Recognition of a winged helix-turn-helix domain by a minibinder

The target was a winged helix-turn-helix domain-containing protein from Paenibacillaceae, possibly a single domain of it. Its site combined a strand available for backbone pairing with a largely nonpolar helical surface and neighboring loops.

Target sequence: MLDIDNYCLRNDGKSFTVTPVECRLLELFMQNPDRVLTKREIYKHVWNHENFDDNNLSVFISKLRSILEPTEGSLHYLHTIRGIGYRFSGDGQ

Starting 66-residue binder: PSSARLVYLEIKRPRNKRGERVAIITYEVEERGGRRRQGTIEAPDSEIVATIRSILAAVREASRNQ

Modelled complex:
């Protein structure tokens, strides 16, 4: 029992809330491990072609990376393929 | 009606009593007909991906047959 976490334990790291759109992004990557998904493919599946903003995608990728990769260790689940898109590594490499 | 889908995820990373980071994952699934159900899973910090994949697999299984 954590005694309400009222002094040092509350700064134990980040809390992330994942929206329905971000859940679709997670699902897309996890159903396509080890494939490079182009930005166009991602927009088609996740945003329904209505929000084609590279800034939105890069923000979501950064958030997912923070969620998926452990706070310690060398596992890297989301890889940026410059100019093309992103790849989800099924085993963290 | 469409299949069940994961619509919400909340991830917290507290330390346990041994000082180790763990992940507390709360999820919400919208089922066919719009009903929502929630669950919570505790996992080691290094197992977040495996845990999320398991949640997604369970959602897909529920969608497929009931």
């Amino acid at each position: 029992m954590l005694d309400i976490d009222n002094y040092c334990l509350r700064n134990d790291g980040k809390s992330f809330t994942v929206t329905p759109v971000e859940c679709r992004l997670l699902e897309l990557f996890m159903q396509n491990p080890d494939r490079v998904l182009t930005k166009r493919e991602i927009y088609k599946h996740v945003w329904n072609h209505e929000n084609f903003d590279d800034n939105n995608l890069s923000v979501f990728i950064s958030k997912l990376r923070s969620i998926l990769e452990p706070t310690e260790g060398s596992l890297h689940y989301l890889h940026t393929i410059r100019g093309i898109g992103y790849r989800f590594s099924g085993d963290g490499q | 009606p469409s299949s069940a889908r994961l619509v919400y995820l909340e991830i917290k990373r507290p330390r346990n009593k041994r000082g180790e980071r763990v992940a507390i994952i709360t999820y919400e699934v919208e089922e066919r007909g719009g009903r929502r159900r929630q669950g919570t899973i505790e996992a080691p910090d290094s197992e977040i991906v495996a845990t999320i994949r398991s949640i997604l697999a369970a959602v897909r299984e529920a969608s497929r047959n009931q």

All structures and outcomes described here were computed predictions, and none was checked by experiment. Initially, binder L9 and I11, in the first strand, formed backbone hydrogen bonds with target V18 and F16. On the binder's helix, V49 rested against target L68, Y77 and F88, while binder I52, R53 and L56 gathered around target M30.

The first design combined the binder changes L9→Y, R21→I, S46→N and V49→L, and predicted binding was greatly reduced. No reliable binding arrangement emerged. Both the strand residue facing target V18 and the helix residue facing target L68 had grown, so crowding was plausible, though the loop changes could have contributed.

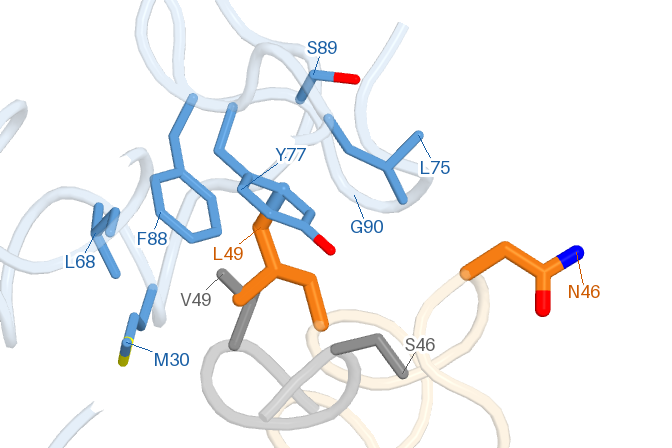
Binder changes V49→L and S46→N, with old side chains in gray, new ones in orange, and target residues including L68, Y77 and F88 in blue. These views use one predicted model apiece and draw its polar contacts as dashes; a bond that most other predictions lack is treated as absent in the text.

Made on the starting design, L6→S, V7→L and V49→W were predicted to destabilize the complex. The binder sat differently: S6 lacked the leucine's contact with target C23, and binder L7 paired with the backbone of target N6 and C8. Binder W49 kept the valine's partners and added target L9, but the new contacts apparently did not compensate for the rearrangement.

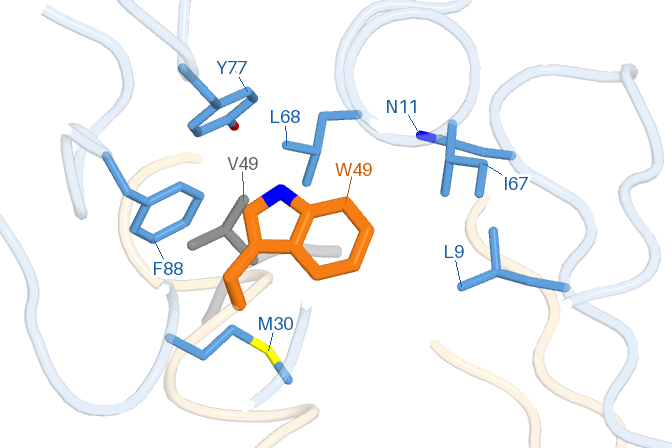
Binder change V49→W with target L9, L68, Y77 and F88.

L9→E alone sharply reduced predicted binding. The leucine had lain against target V18, whereas the glutamate variant could not be placed with confidence. Burying a carboxylate beside a nonpolar side chain probably cost too much hydration.

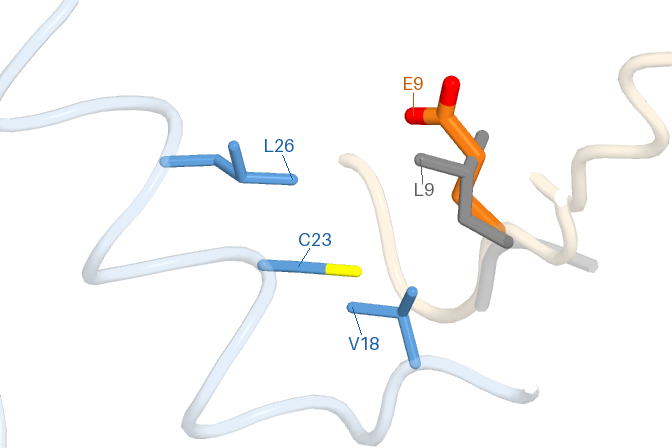
Binder change L9→E, laid onto the earlier design's pose, with target V18, C23 and L26.

L9→K was predicted to destabilize the complex severely, again leaving no dependable structure. Since opposite charges fared alike, the surface around target V18 appeared to require a nonpolar partner.

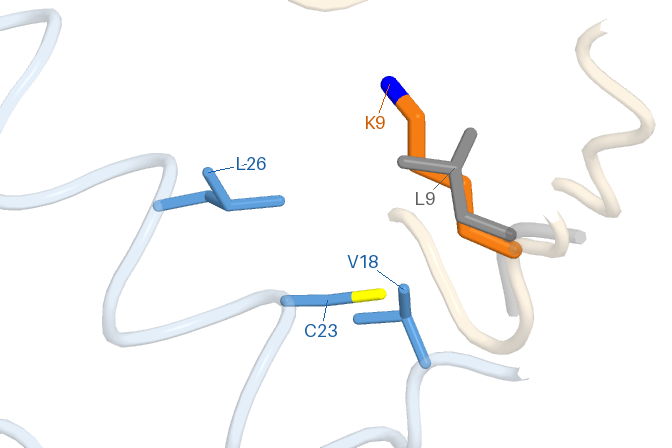
Binder change L9→K, superimposed on the earlier pose, with target V18, C23 and L26.

With Y8→H, I11→F, K12→T and D45→L, predicted binding was greatly reduced. The original residues had touched target T17, I67, S15 and P70, respectively, and their replacements yielded no clear arrangement. A rigid ring at binder position 11 may have disturbed strand pairing, but that change was not isolated.

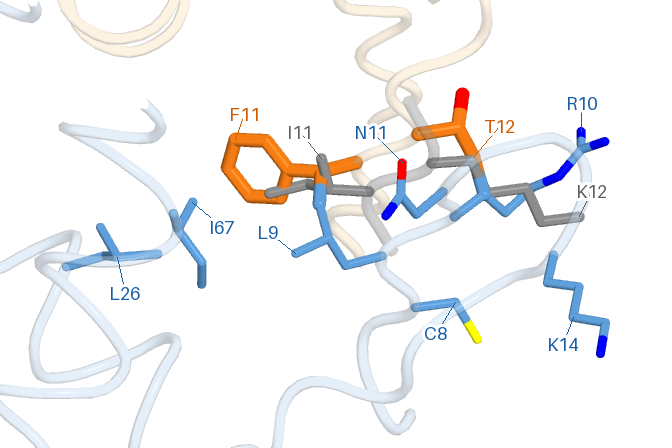
Binder changes I11→F and K12→T with target L9, K14, L26 and I67.

The combination R5→E, D45→T, E47→R and R53→M was predicted to destabilize the complex strongly. Binder D45 had hydrogen-bonded to target T71, and binder R53 had leaned on target M30. Although reversing the charge at binder position 5 should have eased repulsion from target R24, no trustworthy complex formed in the model, and the cause remained unresolved.

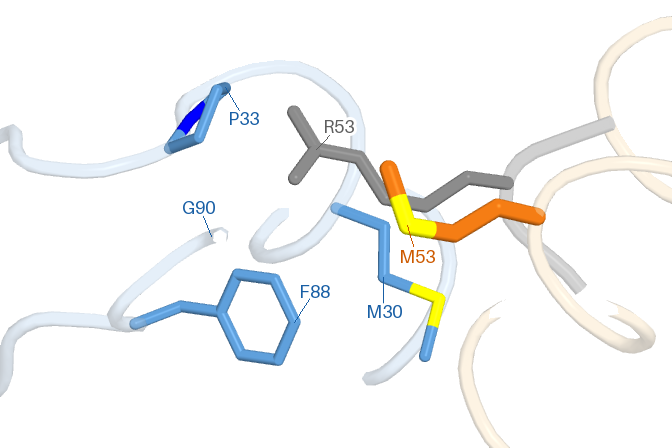
Binder change R53→M with target M30, P33, F88 and G90.

The single loop change R15→L improved predicted binding over the starting design. The arginine had only grazed target D12, whereas the leucine lay against target R10 and made a backbone hydrogen bond with it. Removing a positive charge may have let the loop approach that arginine. Binder R13 also gained contact with target P70, while binder D45 lost its bond to the backbone of target T71. This became the best design so far.

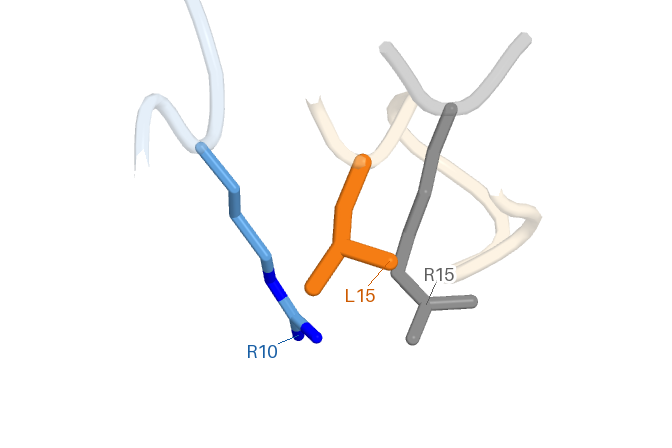
Binder change R15→L with target R10.

On that background, L6→I greatly reduced predicted binding. This strand position still touched target C23, but its backbone hydrogen bond moved from target R24 to E27. In the binder's helix, R53 lost its bond to target G90, and binder L56 left target M30. Branching nearer the backbone may have altered how the strand and helix sat together, outweighing contacts gained elsewhere.

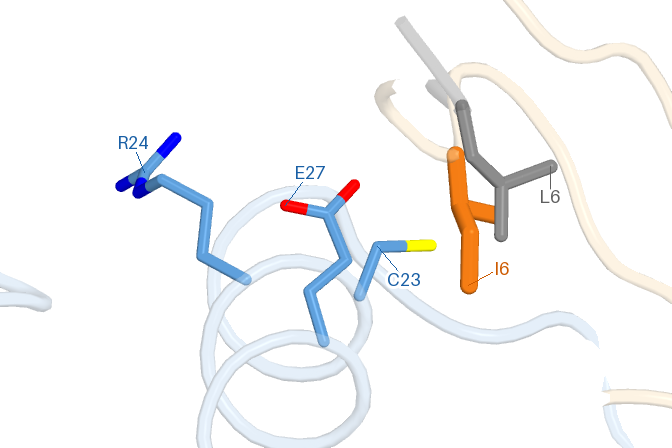
Binder change L6→I with target C23, R24 and E27.

Together, L15→Q, K17→R, I24→G and R53→Y were predicted to destabilize the complex substantially. Binder Q15 touched target G13 instead of pairing with target R10, and the salt bridge from binder R21 to target D12 disappeared. Binder Y53 still engaged target M30, so suspicion fell on the loop, or on glycine loosening the binder's second strand.

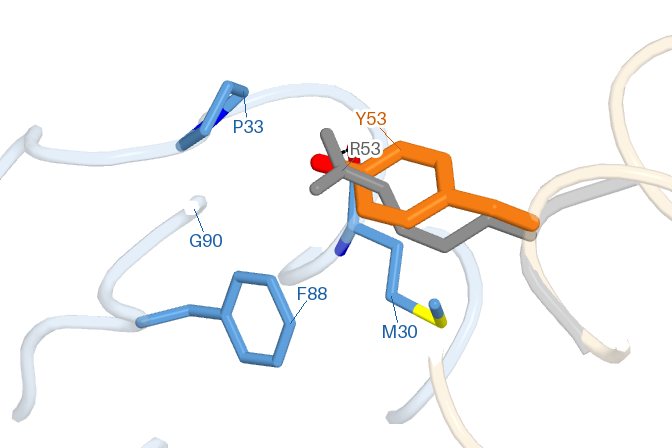
Binder change R53→Y with target M30, P33, F88 and G90.

Predicted binding was reduced by R5→L, L6→V and R53→A. Binder position 5 left target R24, and binder V6 met target P20 in place of C23. Binder A53 still touched target M30 but lacked the arginine's hydrogen bond to target G90, and binder L56 lost target M30. Gains elsewhere, including a salt bridge from binder R60 to target E27, were apparently insufficient.

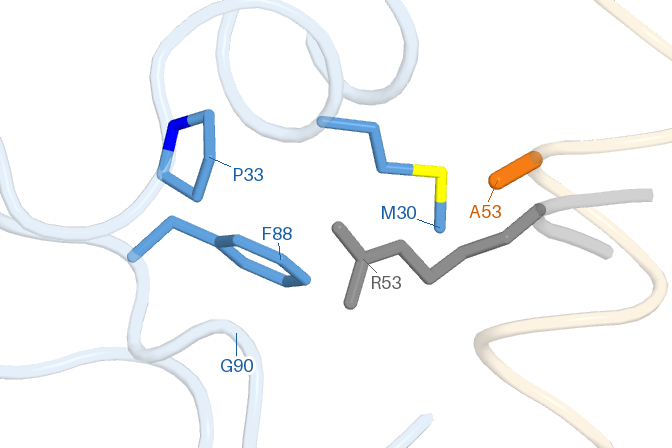
Binder change R53→A with target M30, P33, F88 and G90.

I11→R, P14→K and I52→K reduced predicted binding by a wide margin, and the binder found no well-defined position. Binder I11 had paired with target F16, while binder I52 had nestled against target L26 and M30. Introducing positive charges into these nonpolar surroundings was a likely cause.

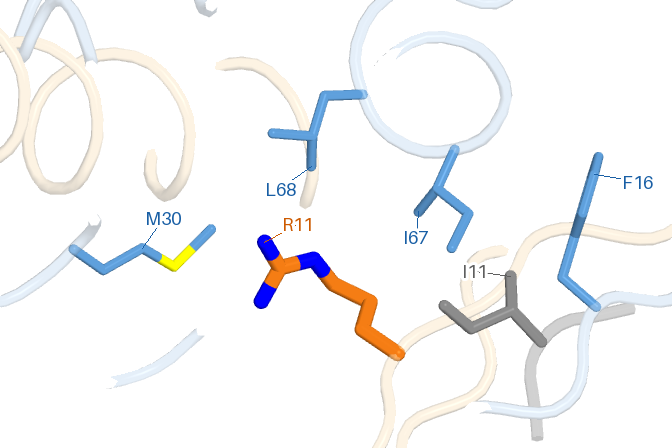
Binder change I11→R, laid onto the earlier pose, with target F16, M30, I67 and L68.

The strand changes R5→E, L9→M and K12→E were predicted to stabilize the complex. Binder E5 scarcely reached target R24, but the former pairing of like charges was gone. Binder M9, flexible and nonpolar, preserved both packing and backbone bonding with target V18. Binder E12 largely withdrew from target S15, which now bonded to binder E10, and binder I11 gained contact with target V18. No single change could be credited, and all three joined L15 in the best design so far.

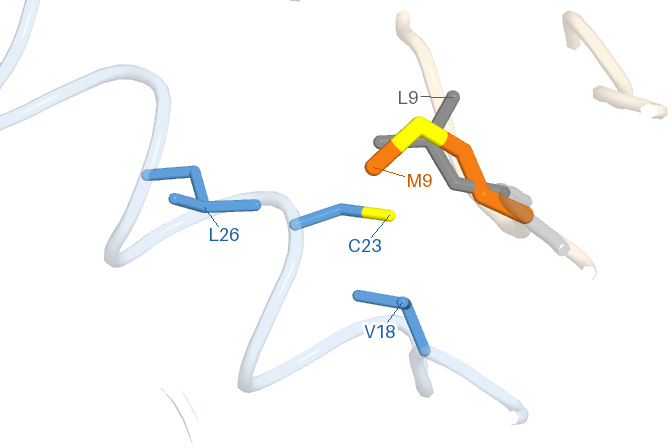
Binder change L9→M with target V18, C23 and L26.

After V7→Q, Y8→M, N16→T and K17→L, predicted binding was greatly reduced. Binder M8 only brushed target T17, on which the tyrosine had rested, and binder loop position 17 exchanged target D5 for L2. Binder I11, V49 and R53 lost contacts with target V18, L68 and G90, respectively, suggesting a poorer fit along both strand and helix.

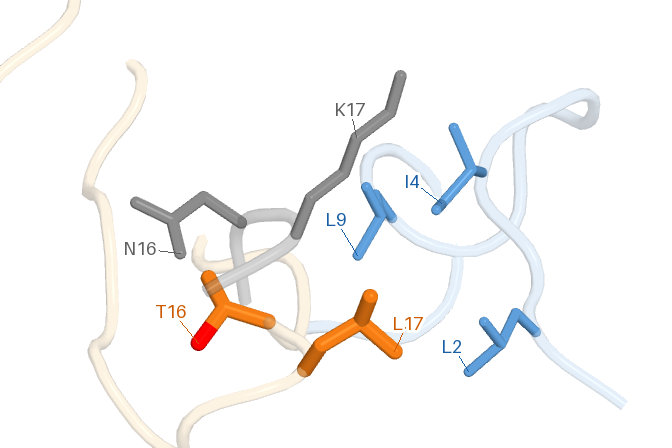
Binder changes K17→L and N16→T, with the old binder laid onto the new pose, beside target L2, I4 and L9.

Y8→R, V22→M, D45→T and L56→Y together improved predicted binding. In the helix, binder Y56 retained the leucine's contacts with target E27 and M30, added target L26, and hydrogen-bonded to the backbone of target C23. A broad ring with a polar tip seemed well suited there. Binder M22, in the second strand, reached target Y7, and binder T45 and I48 settled against target P70 and L68. Binder R8 had little of the tyrosine's contact with target T17, and binder E10 lost its bond to target S15. The contributions could not be separated, and all four changes were carried forward.

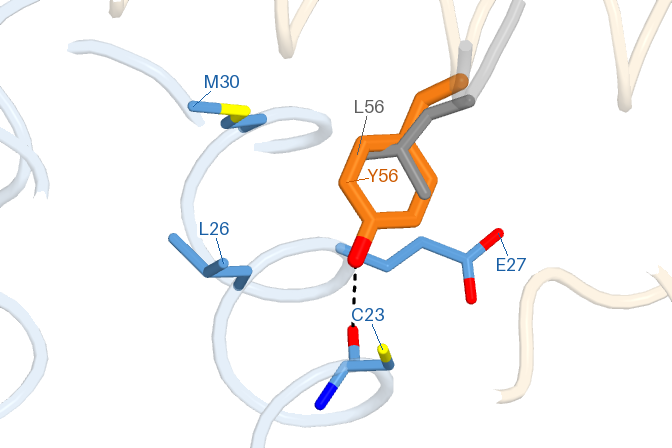
Binder change L56→Y with target C23, L26, E27 and M30.

Relative to that design, L6→M, M9→L, E10→N and K17→H were predicted to destabilize the complex greatly. Binder M6 lost target C23, binder H17 gave up the lysine's contacts with target D5 and N6, and binder Y56 separated from target L26 and M30. Binder L9 and N10 maintained hydrogen bonds to the target strand, making the changes at positions 6 and 17 likelier causes.

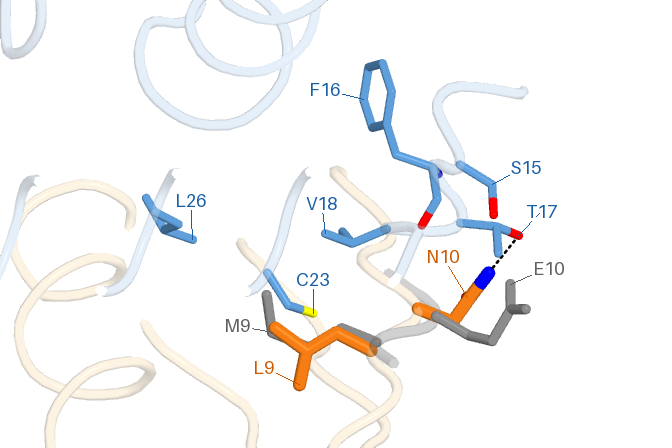
Binder changes M9→L and E10→N with target F16, T17, V18 and C23.

A design bearing E12→D, P14→N, L15→M and T45→A had reduced predicted binding against the best design so far. The binder shifted: position 14 left target Y7, and the small alanine made no steady contact with target P70. Binder M15 lacked the leucine's backbone bond, by then made with target C8. Binder I48 and V49 also lost target L68, suggesting that the loops had helped to seat the helix.

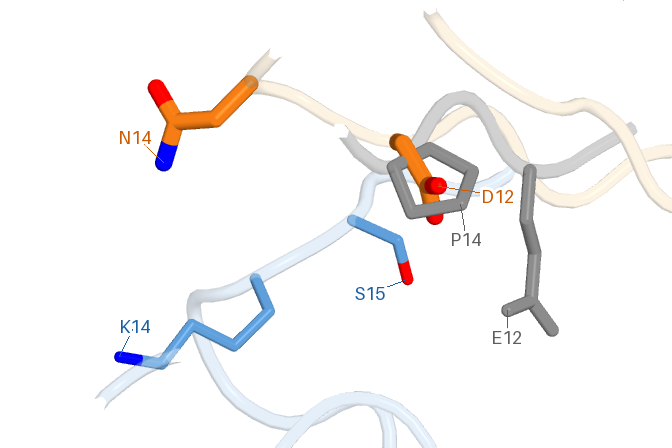
Binder changes P14→N and E12→D, with the old binder laid onto the new pose, beside target K14 and S15.

The best design overall carried R5→E, Y8→R, L9→M, K12→E, R15→L, V22→M, D45→T and L56→Y. Its predicted binding was greatly improved over the start, and its interface was modelled with confidence.

Final sequence: PSSAELVRMEIERPLNKRGERMAIITYEVEERGGRRRQGTIEAPTSEIVATIRSIYAAVREASRNQ

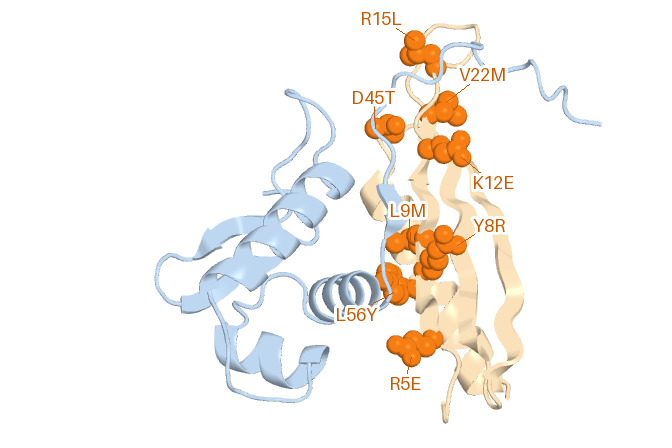
The whole final complex, with the target in pale blue, the binder in pale orange, and side chains differing from the start as orange spheres.

For this target, the predictions favored a binder strand paired with target F16 and V18, with methionine or leucine at binder position 9 and isoleucine at 11. They also favored leucine at binder position 6, against target C23, where even isoleucine was costly. In the following loop, leucine was preferred to arginine at position 15, where it accompanied further backbone pairing.

The favored binder helix presented nonpolar I48, V49 and I52 to the patch formed by target M30, L68, Y77 and F88, while binder R53 and Y56 combined packing with hydrogen bonds to the target backbone. Binder M22 and T45 extended the interface to target Y7 and P70, although these positions and those in the helix were never varied singly. The predictions argued most clearly against charge at binder position 9 and, less directly, against charge at 11 or 52, a positive residue beside target R24, and changes that gained peripheral contacts while drawing the helix away from target M30 or L68.